# A nanobody on the helical face of a P-II family nitrogen regulator

The target is a P-II family nitrogen regulator from Bacteroidota, and the binder is a nanobody of 113 residues. The effects on binding described here are all computer predictions, as are the structures; nothing has been measured.

Target sequence: MKKIEAIIRRSKYRIVKEALHQQGISFFSYWDVTGVGNEQKGSVYRGVSYSTSDIQRRYLSIVVNDEYEQIAINAILTAAKTGEVGDGKIFVSDIKEAYRIRTSEQGNATI

Starting nanobody sequence: DVQLQASGGGSVQAGGSLRLSCVASQNIDDFISMGWYRQVPGSQRERVALISGKAAAYAGSVEGRFTISRDNAKNSIYLQMNNLKPEDSAVYYCRAYDYTAYWGQGTQVTVSS

Co-folded model of the target and the binder:
Amino acid sequence: MKKIEAIIRRSKYRIVKEALHQQGISFFSYWDVTGVGNEQKGSVYRGVSYSTSDIQRRYLSIVVNDEYEQIAINAILTAAKTGEVGDGKIFVSDIKEAYRIRTSEQGNATI
Amino acid sequence: DVQLQASGGGSVQAGGSLRLSCVASQNIDDFISMGWYRQVPGSQRERVALISGKAAAYAGSVEGRFTISRDNAKNSIYLQMNNLKPEDSAVYYCRAYDYTAYWGQGTQVTVSS
């Protein structure tokens, strides 16, 4: 089992969500985060360019069985990419065990 | 407009093998994923195998018996089905996804006892 954490542009969430759902990855959590980044270009406001180090993004937390690890990563990479600085990152970690709270079931069948 | 042409279905005895082919009308590198689905009358289509880049995933019921593969030069994916069981009898559909789902026509697989 793997945990996939993705930091993506908020504007890309709907297309990423759909890409994941279409691969059969339907259950995950998300929330909004503020990241401290090293932006080369800031936002433009009323024709004035300015730089900011605090960037709002969307964070996804997804747990999948091992055979779906790369499937999920490919879906996120393709759907979230713009080619510009600030597209985000994907982190992958091992999950020792998963439990279904309702039934106390454990293992790969719970996810 | 994407077109998918599935072939390779047929009748086989239990324990036998079949190889399904699906040819796309465009470069298959353009798709986020491709895969094989199957449907028996009165049921929903179920995912059998999925491929994205070099990564493949399988339904538990076919794992170890079925292998999905791709050949980019032929714009094709394949499903090698070994040790076939009567429960594998279904219409098999090829699917491609690139923000829109595209489906091929079905190819019938029939496995006799």
């Amino acid at each position: 089992m793997k945990k996939i954490e993705a930091i993506i542009r908020r504007s890309k969430y709907r297309i990423v969500k759909e890409a994941l759902h279409q691969q059969g990855i339907s259950f995950f959590s998300y929330w909004d985060v503020t990241g401290v980044g090293n932006e080369q270009k800031g936002s433009v406001y009323r024709g004035v360019s300015y730089s900011t180090s605090d960037i709002q993004r969307r964070y996804l937390s997804i747990v999948v069985n091992d055979e779906y690890e790369q499937i999920a990563i490919n879906a996120i990479l393709t759907a979230a990419k713009t080619g510009e600085v600030g597209d985000g990152k994907i982190f992958v970690s091992d999950i020792k065990e998963a439990y279904r709270i309702r039934t106390s079931e454990q293992g790969n069948a719970t996810i | 407009d994407v077109q998918l042409q599935a072939s390779g279905g047929g009748s086989v005895q239990a324990g036998g093998s079949l190889r399904l082919s699906c040819v796309a009308s465009q470069n298959i590198d353009d798709f986020i994923s491709m895969g094989w689905y199957r449907q028996v009358p009165g049921s929903q289509r179920e995912r059998v195998a999925l491929i994205s880049g070099k990564a493949a995933a399988y339904a538990g019921s076919v794992e170890g018996r079925f292998t999905i593969s791709r050949d980019n030069a032929k714009n094709s994916i394949y499903l090698q089905m070994n040790n076939l069981k009567p429960e594998d009898s279904a219409v098999y559909y090829c699917r491609a996804y690139d923000y829109t789902a595209y489906w091929g026509q079905g190819t019938q697989v029939t496995v006799s006892s």

Numbering runs sequentially along each chain, so nanobody positions do not follow an antibody numbering scheme.

The site poses a mixed chemical problem. It lies mostly on target helices and combines small side chains (A19, A75, T78), aliphatic ones (I15, I71), polar amides (Q22, Q23, Q70, N74) and acids (E18, E67). A binder must cover the greasy patches, satisfy the amides and avoid crowding.

In the starting nanobody, all three CDR loops take part. In CDR1, I32 packs against target A75 and T78, while S33 hydrogen-bonds to Q23. In CDR2, L50 and A55 cover I71, S52 hydrogen-bonds to N74, and A57 rests on E67 and Y68. In CDR3, R95 hydrogen-bonds to Q22, Y97 packs on A19 and Q22, and Y99 reaches I15 and A79. Just outside the loops, the binder's E63 sits close to target E67, two negative charges side by side.

## CDR2 beside N74 and E67

Trial 1 is the mutation G53P, made in the starting nanobody, which is the first parent. G53 lies in CDR2 and only grazes target N74. The variant is a poorer predicted binder, and the parent stays. The model does not settle on a reliable placement for P53. Proline is bulkier and more rigid than glycine, which may suit this tight spot badly.

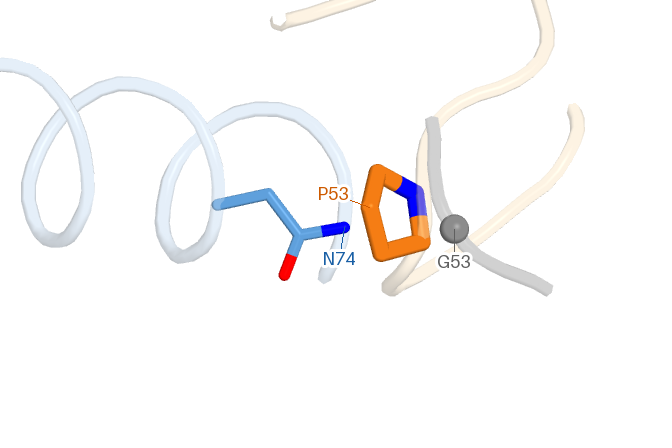
Close-up of G53P beside target N74, with the old side chain gray, the new one orange and the target blue; the variant is laid onto the earlier design's pose. These views use one predicted model apiece and draw its polar contacts as dashes; the text goes by what most predictions agree on, which may be fewer bonds.

Trial 2 applies A56T to the same parent. A56, also in CDR2, makes only light contact with target E67. The swap leaves predicted binding about where it was, so the parent is kept. T56 touches E67 and I71, both lightly. The added hydroxyl and methyl groups probably gain too little contact to matter.

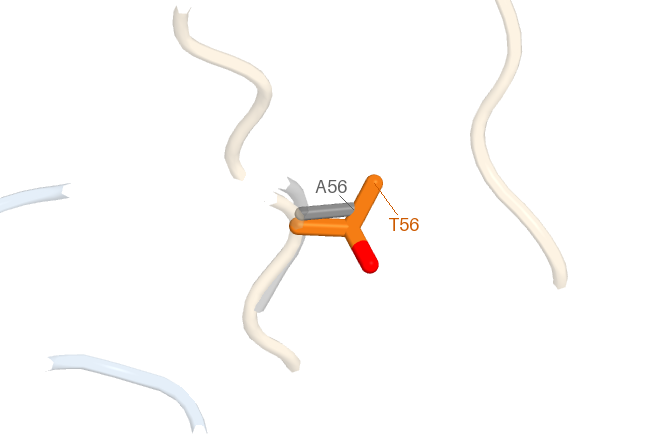
Close-up of A56T in CDR2, where no target residue is close enough to be drawn.

Trial 3 returns to position 53 with G53S, again replacing the glycine that skims N74. This too is a poorer predicted binder than the parent, which remains in place. No dependable pose emerges for S53. Serine is small and polar, so it might have been expected to suit an asparagine neighbor; together with the proline result, this suggests that the position has little room for any side chain.

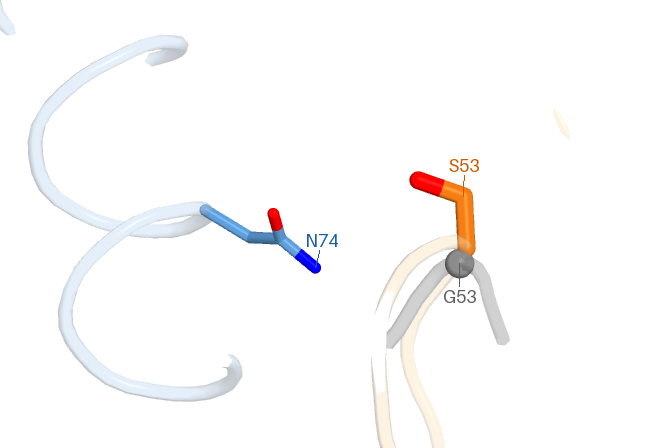
Close-up of G53S beside target N74, with the variant laid onto the earlier design's pose.

## Around the rim of the three loops

Trial 4 is A101S, near the end of CDR3. In the parent, A101 has no lasting contact with the target. The predicted binding is essentially unchanged, and the parent carries on. S101 just reaches target Q22. A short polar side chain probably offers too little surface there to make a difference.

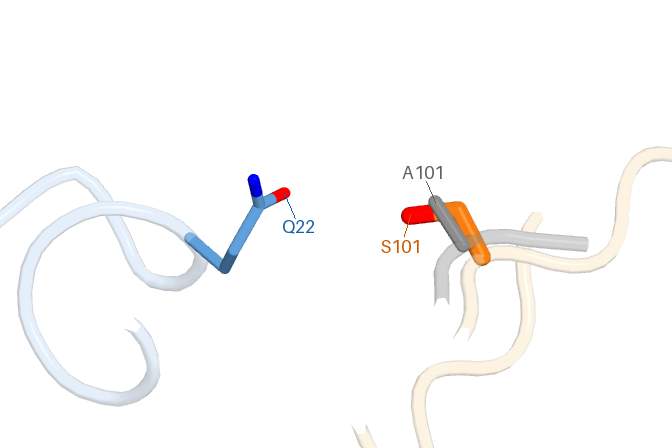
Close-up of A101S in CDR3, with target Q22 drawn.

Trial 5 is Y58E, which swaps a large aromatic residue in CDR2 for an acid. Y58 makes slight contact with target E67. The variant is neither a better nor a poorer predicted binder, and the parent is retained. E58 keeps no steady contact. Elsewhere, I32 no longer packs on A75, and E63 is no longer listed close to E67. An extra negative charge near E67 could be expected to hurt, but the result shows no such penalty, and the contacts do not say why.

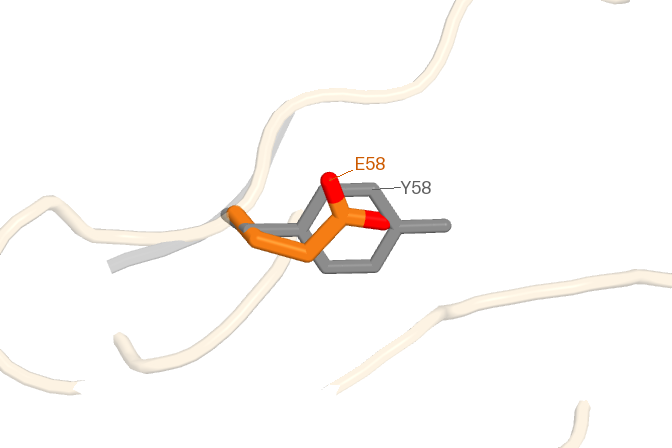
Close-up of Y58E in CDR2, where no target residue is close enough to be drawn.

Trial 6 moves to CDR1 with S33Q. S33 holds a hydrogen bond to target Q23. With glutamine in its place, the nanobody is a poorer predicted binder, so the parent stands. The modelled position of Q33 is not trustworthy enough to read contacts from. Glutamine can also form hydrogen bonds, so polarity alone is evidently not sufficient; its greater length is a likely problem.

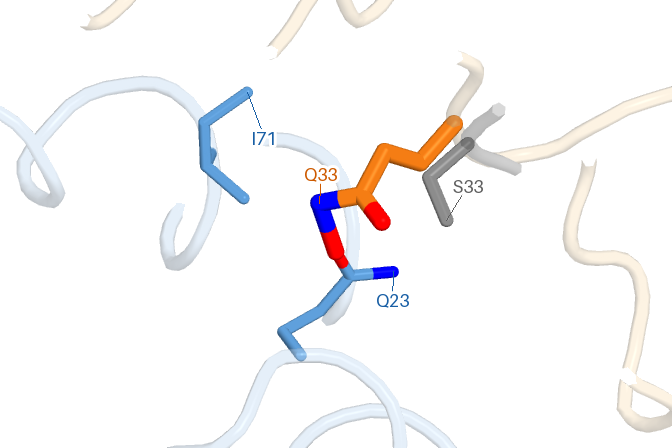
Close-up of S33Q in CDR1, with target Q23 and I71 drawn.

Trial 7 is Y99W in CDR3. Y99 packs on target I15 and A79, and its side chain hydrogen-bonds to the backbone of T78. The tryptophan variant is a poorer predicted binder, and the parent is unchanged. W99 has no clear modelled placement. One plausible reason is size, since tryptophan is the larger aromatic residue.

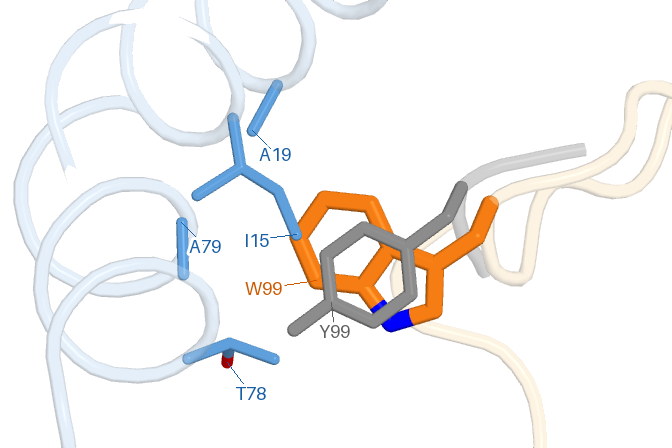
Close-up of Y99W in CDR3, with target I15, A19, T78 and A79 drawn.

## CDR3 at Q22 and CDR2 at N74

Trial 8 comes back to position 101 with A101R, still in the starting nanobody. As before, A101 offers no steady contact. This time the result is a better predicted binder, and the A101R variant becomes the parent. R101 packs on target Q22, although I32 loses its contact with A75. Arginine is long enough to cover the glutamine where alanine and serine are not, which probably accounts for the gain.

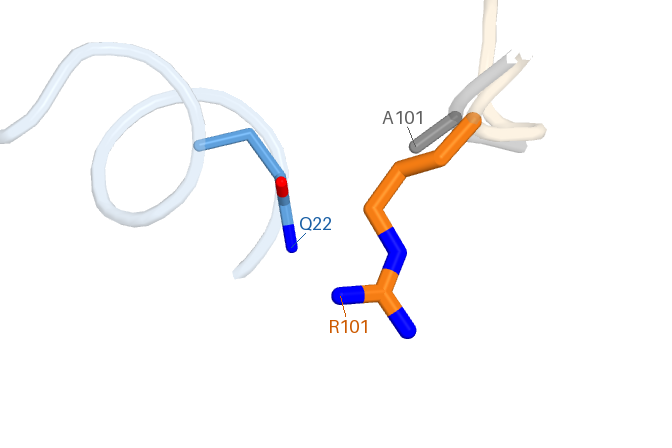
Close-up of A101R in CDR3, with target Q22 drawn.

Trial 9 tests S52H in this new parent. S52, in CDR2, packs on target I71 and hydrogen-bonds to N74 through both its backbone and its side chain. The histidine variant is a far poorer predicted binder, and the parent holds. H52 cannot be placed with confidence. Histidine is polar but much bulkier than serine, so crowding is a reasonable inference.

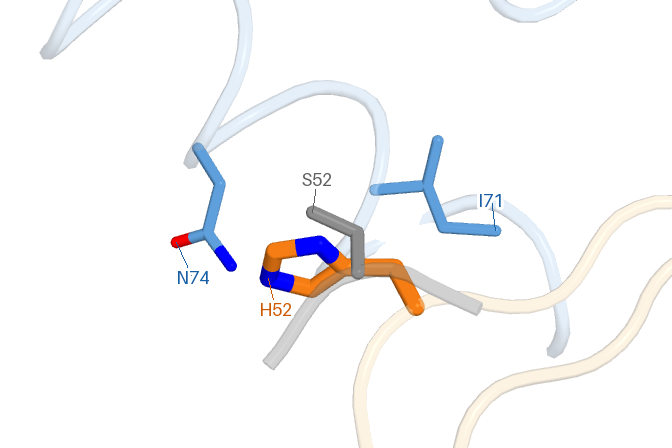
Close-up of S52H in CDR2, with target I71 and N74 drawn.

Trial 10 is R101Y, which replaces the arginine that packs on target Q22. It is a poorer predicted binder than the parent, and R101 is kept. The modelled contacts of Y101 are too uncertain to interpret. Both side chains are large, so bulk alone does not seem to be what helps here; arginine's flexible, charged chain may suit the polar surroundings better than an aromatic ring.

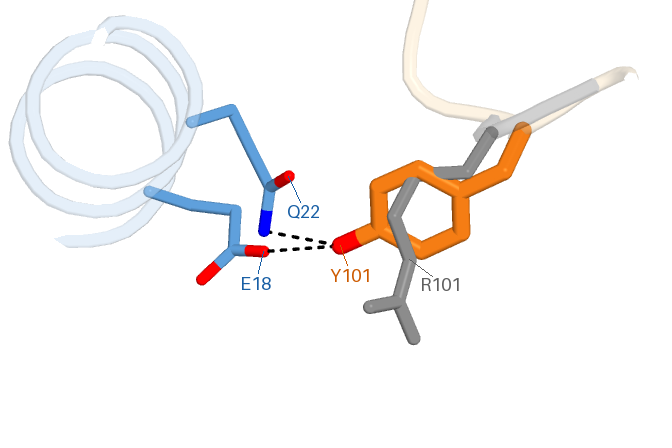
Close-up of R101Y in CDR3, with target E18 and Q22 drawn.

## CDR1 and CDR3 along the helix from Q23 to A79

Trial 11 is I32L in CDR1. In the current parent, I32 packs on target T78. The leucine variant is a better predicted binder and takes over as the parent. L32 packs on Q23, N74 and A75 instead. Isoleucine and leucine have the same size and similar greasiness, so the difference probably lies in the shape of the side chain.

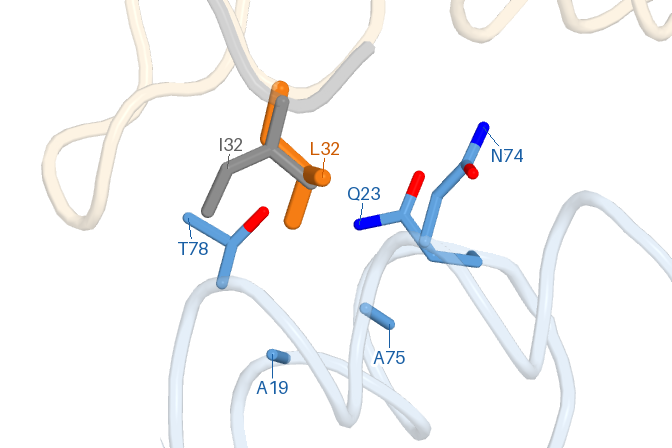
Close-up of I32L in CDR1, with target A19, Q23, N74, A75 and T78 drawn.

Trial 12 is Y99Q, at the CDR3 position examined earlier with tryptophan. In this parent, Y99 packs on target I15, T78 and A79 and hydrogen-bonds to the backbone of A79. The glutamine variant is a better predicted binder, and it becomes the parent. Yet Q99 only lightly meets I15, and the tyrosine's other contacts are gone. The listed contacts therefore do not explain the gain. Glutamine is smaller and not aromatic, so relief from a bulky ring is possible, but that remains a guess.

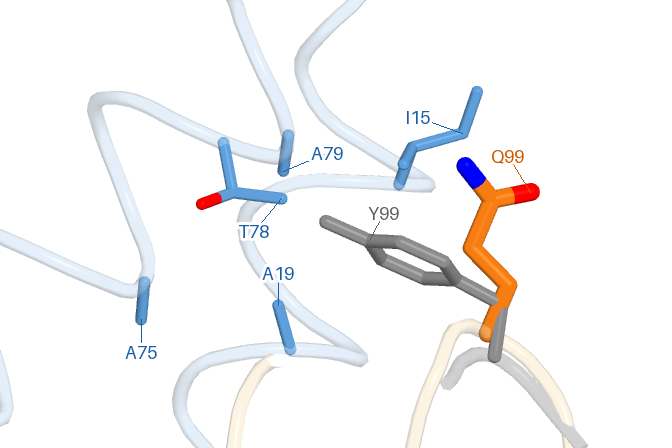
Close-up of Y99Q in CDR3, with target I15, A19, A75, T78 and A79 drawn.

Trial 13 repeats A56T in the new parent, where A56 lightly touches target E67 and I71. Once more there is no clear change in predicted binding, and the parent stays. T56 meets the same two residues just as lightly, while E63 drops out of close range of E67. The similar contacts fit the flat result.

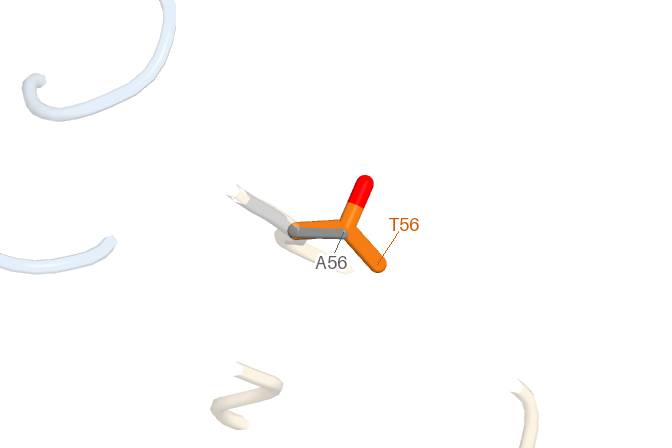
Close-up of A56T in the later parent, where no target residue is close enough to be drawn.

Trial 14 is L32I, which restores isoleucine at the CDR1 position. L32 packs on target Q23, N74 and A75. The reversal gives a poorer predicted binder, and the parent keeps its leucine. I32 shifts to A75 and T78, while S52 gains packing on I71. That added contact does not make up for the change, and side-chain shape again seems to favor leucine.

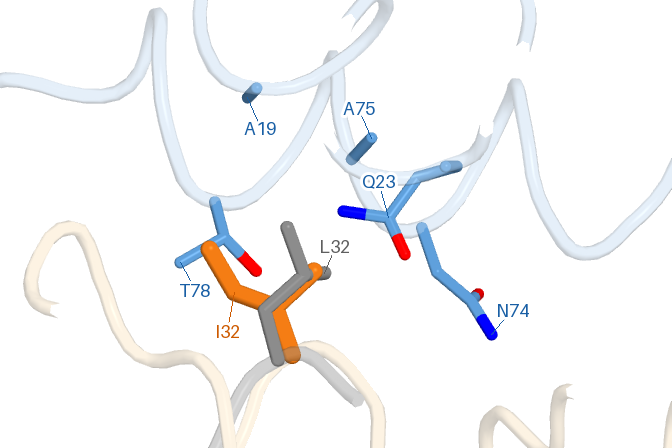
Close-up of L32I in CDR1, with target A19, Q23, N74, A75 and T78 drawn.

Trial 15 is S33T, a second change to the serine that hydrogen-bonds to target Q23. It is a far poorer predicted binder, and the parent is left as it was. T33 packs on Q23, but the hydrogen bond is no longer seen. L32 loses its packing on Q23, N74 and A75, even as D30, F31 and S52 pick up contacts with N74, L77 and I71 respectively. Threonine keeps the hydroxyl and adds a methyl group, so the extra bulk may be what disturbs CDR1.

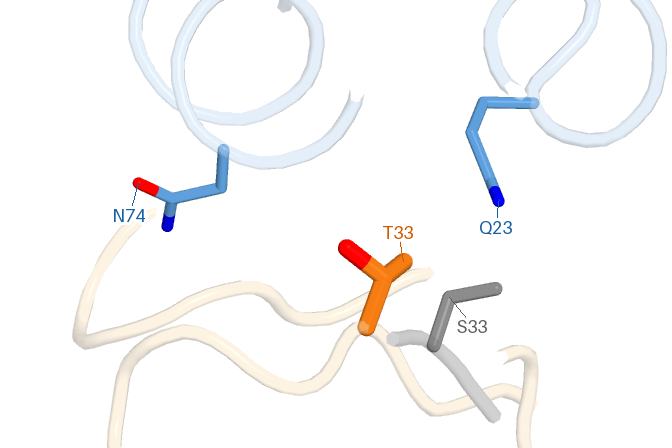
Close-up of S33T in CDR1, with target Q23 and N74 drawn.

Trial 16 is D98L in CDR3. D98 has no steady contact with the target. Exchanging its negative charge for a greasy side chain makes no clear difference to predicted binding, and the parent is retained. L98 just brushes T78, too slight a contact, it seems, to help.

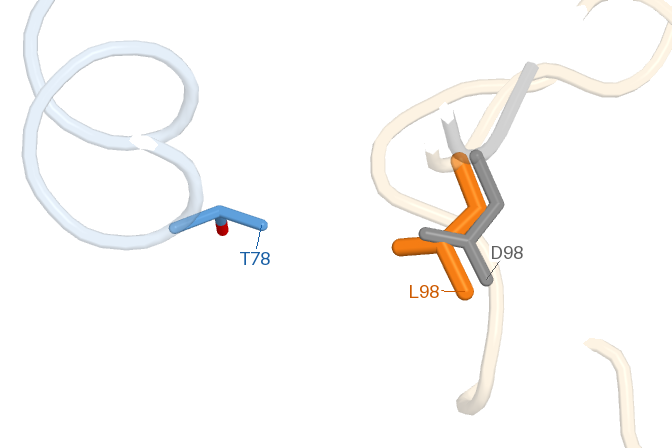
Close-up of D98L in CDR3, with target T78 drawn.

## The final nanobody and what the site wants

The best design carries A101R + I32L + Y99Q and is a far better predicted binder than the starting nanobody. Each mutation entered alone, so each gain belongs to that change in the parent where it was tested.

Final nanobody sequence: DVQLQASGGGSVQAGGSLRLSCVASQNIDDFLSMGWYRQVPGSQRERVALISGKAAAYAGSVEGRFTISRDNAKNSIYLQMNNLKPEDSAVYYCRAYDQTRYWGQGTQVTVSS

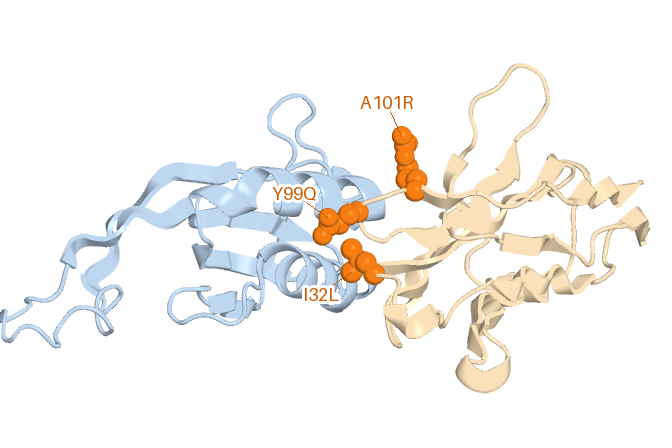
The whole final complex, with the target pale blue, the binder pale orange and the side chains that differ from the start shown as orange spheres.

The predictions favor a binder that fits this helical face closely, with small polar groups at its center. Position 33 wants serine, which hydrogen-bonds to target Q23; both glutamine and threonine do worse. Position 52 also appears to want a small polar side chain near N74, though histidine is the only alternative tried. Position 53 favors glycine over both serine and proline.

At position 32, leucine is preferred to isoleucine in both directions of the swap, and it packs across Q23, N74 and A75. Position 101 rewards a long, flexible, positively charged side chain over Q22: arginine improves on alanine and outperforms tyrosine, while serine adds nothing clear. At position 99, glutamine beats tyrosine and tryptophan does worse than tyrosine. The two were tested in different parents, so the advice to avoid a large aromatic ring there is tentative.

Positions 56, 58 and 98 tolerate the changes tried without a clear gain or loss, which makes them weak levers by these predictions. L50, A55, A57, R95 and Y97 also help form the modelled interface, but they were never varied, so their importance is inferred from contacts alone. The same limit applies to E63, whose negative charge still lies near target E67 and may be unfavorable.

Overall, the predictions advise against adding bulk at positions 33, 52 and 53, and against judging a mutation by its contacts alone, since Y99Q improves predicted binding while giving contacts up.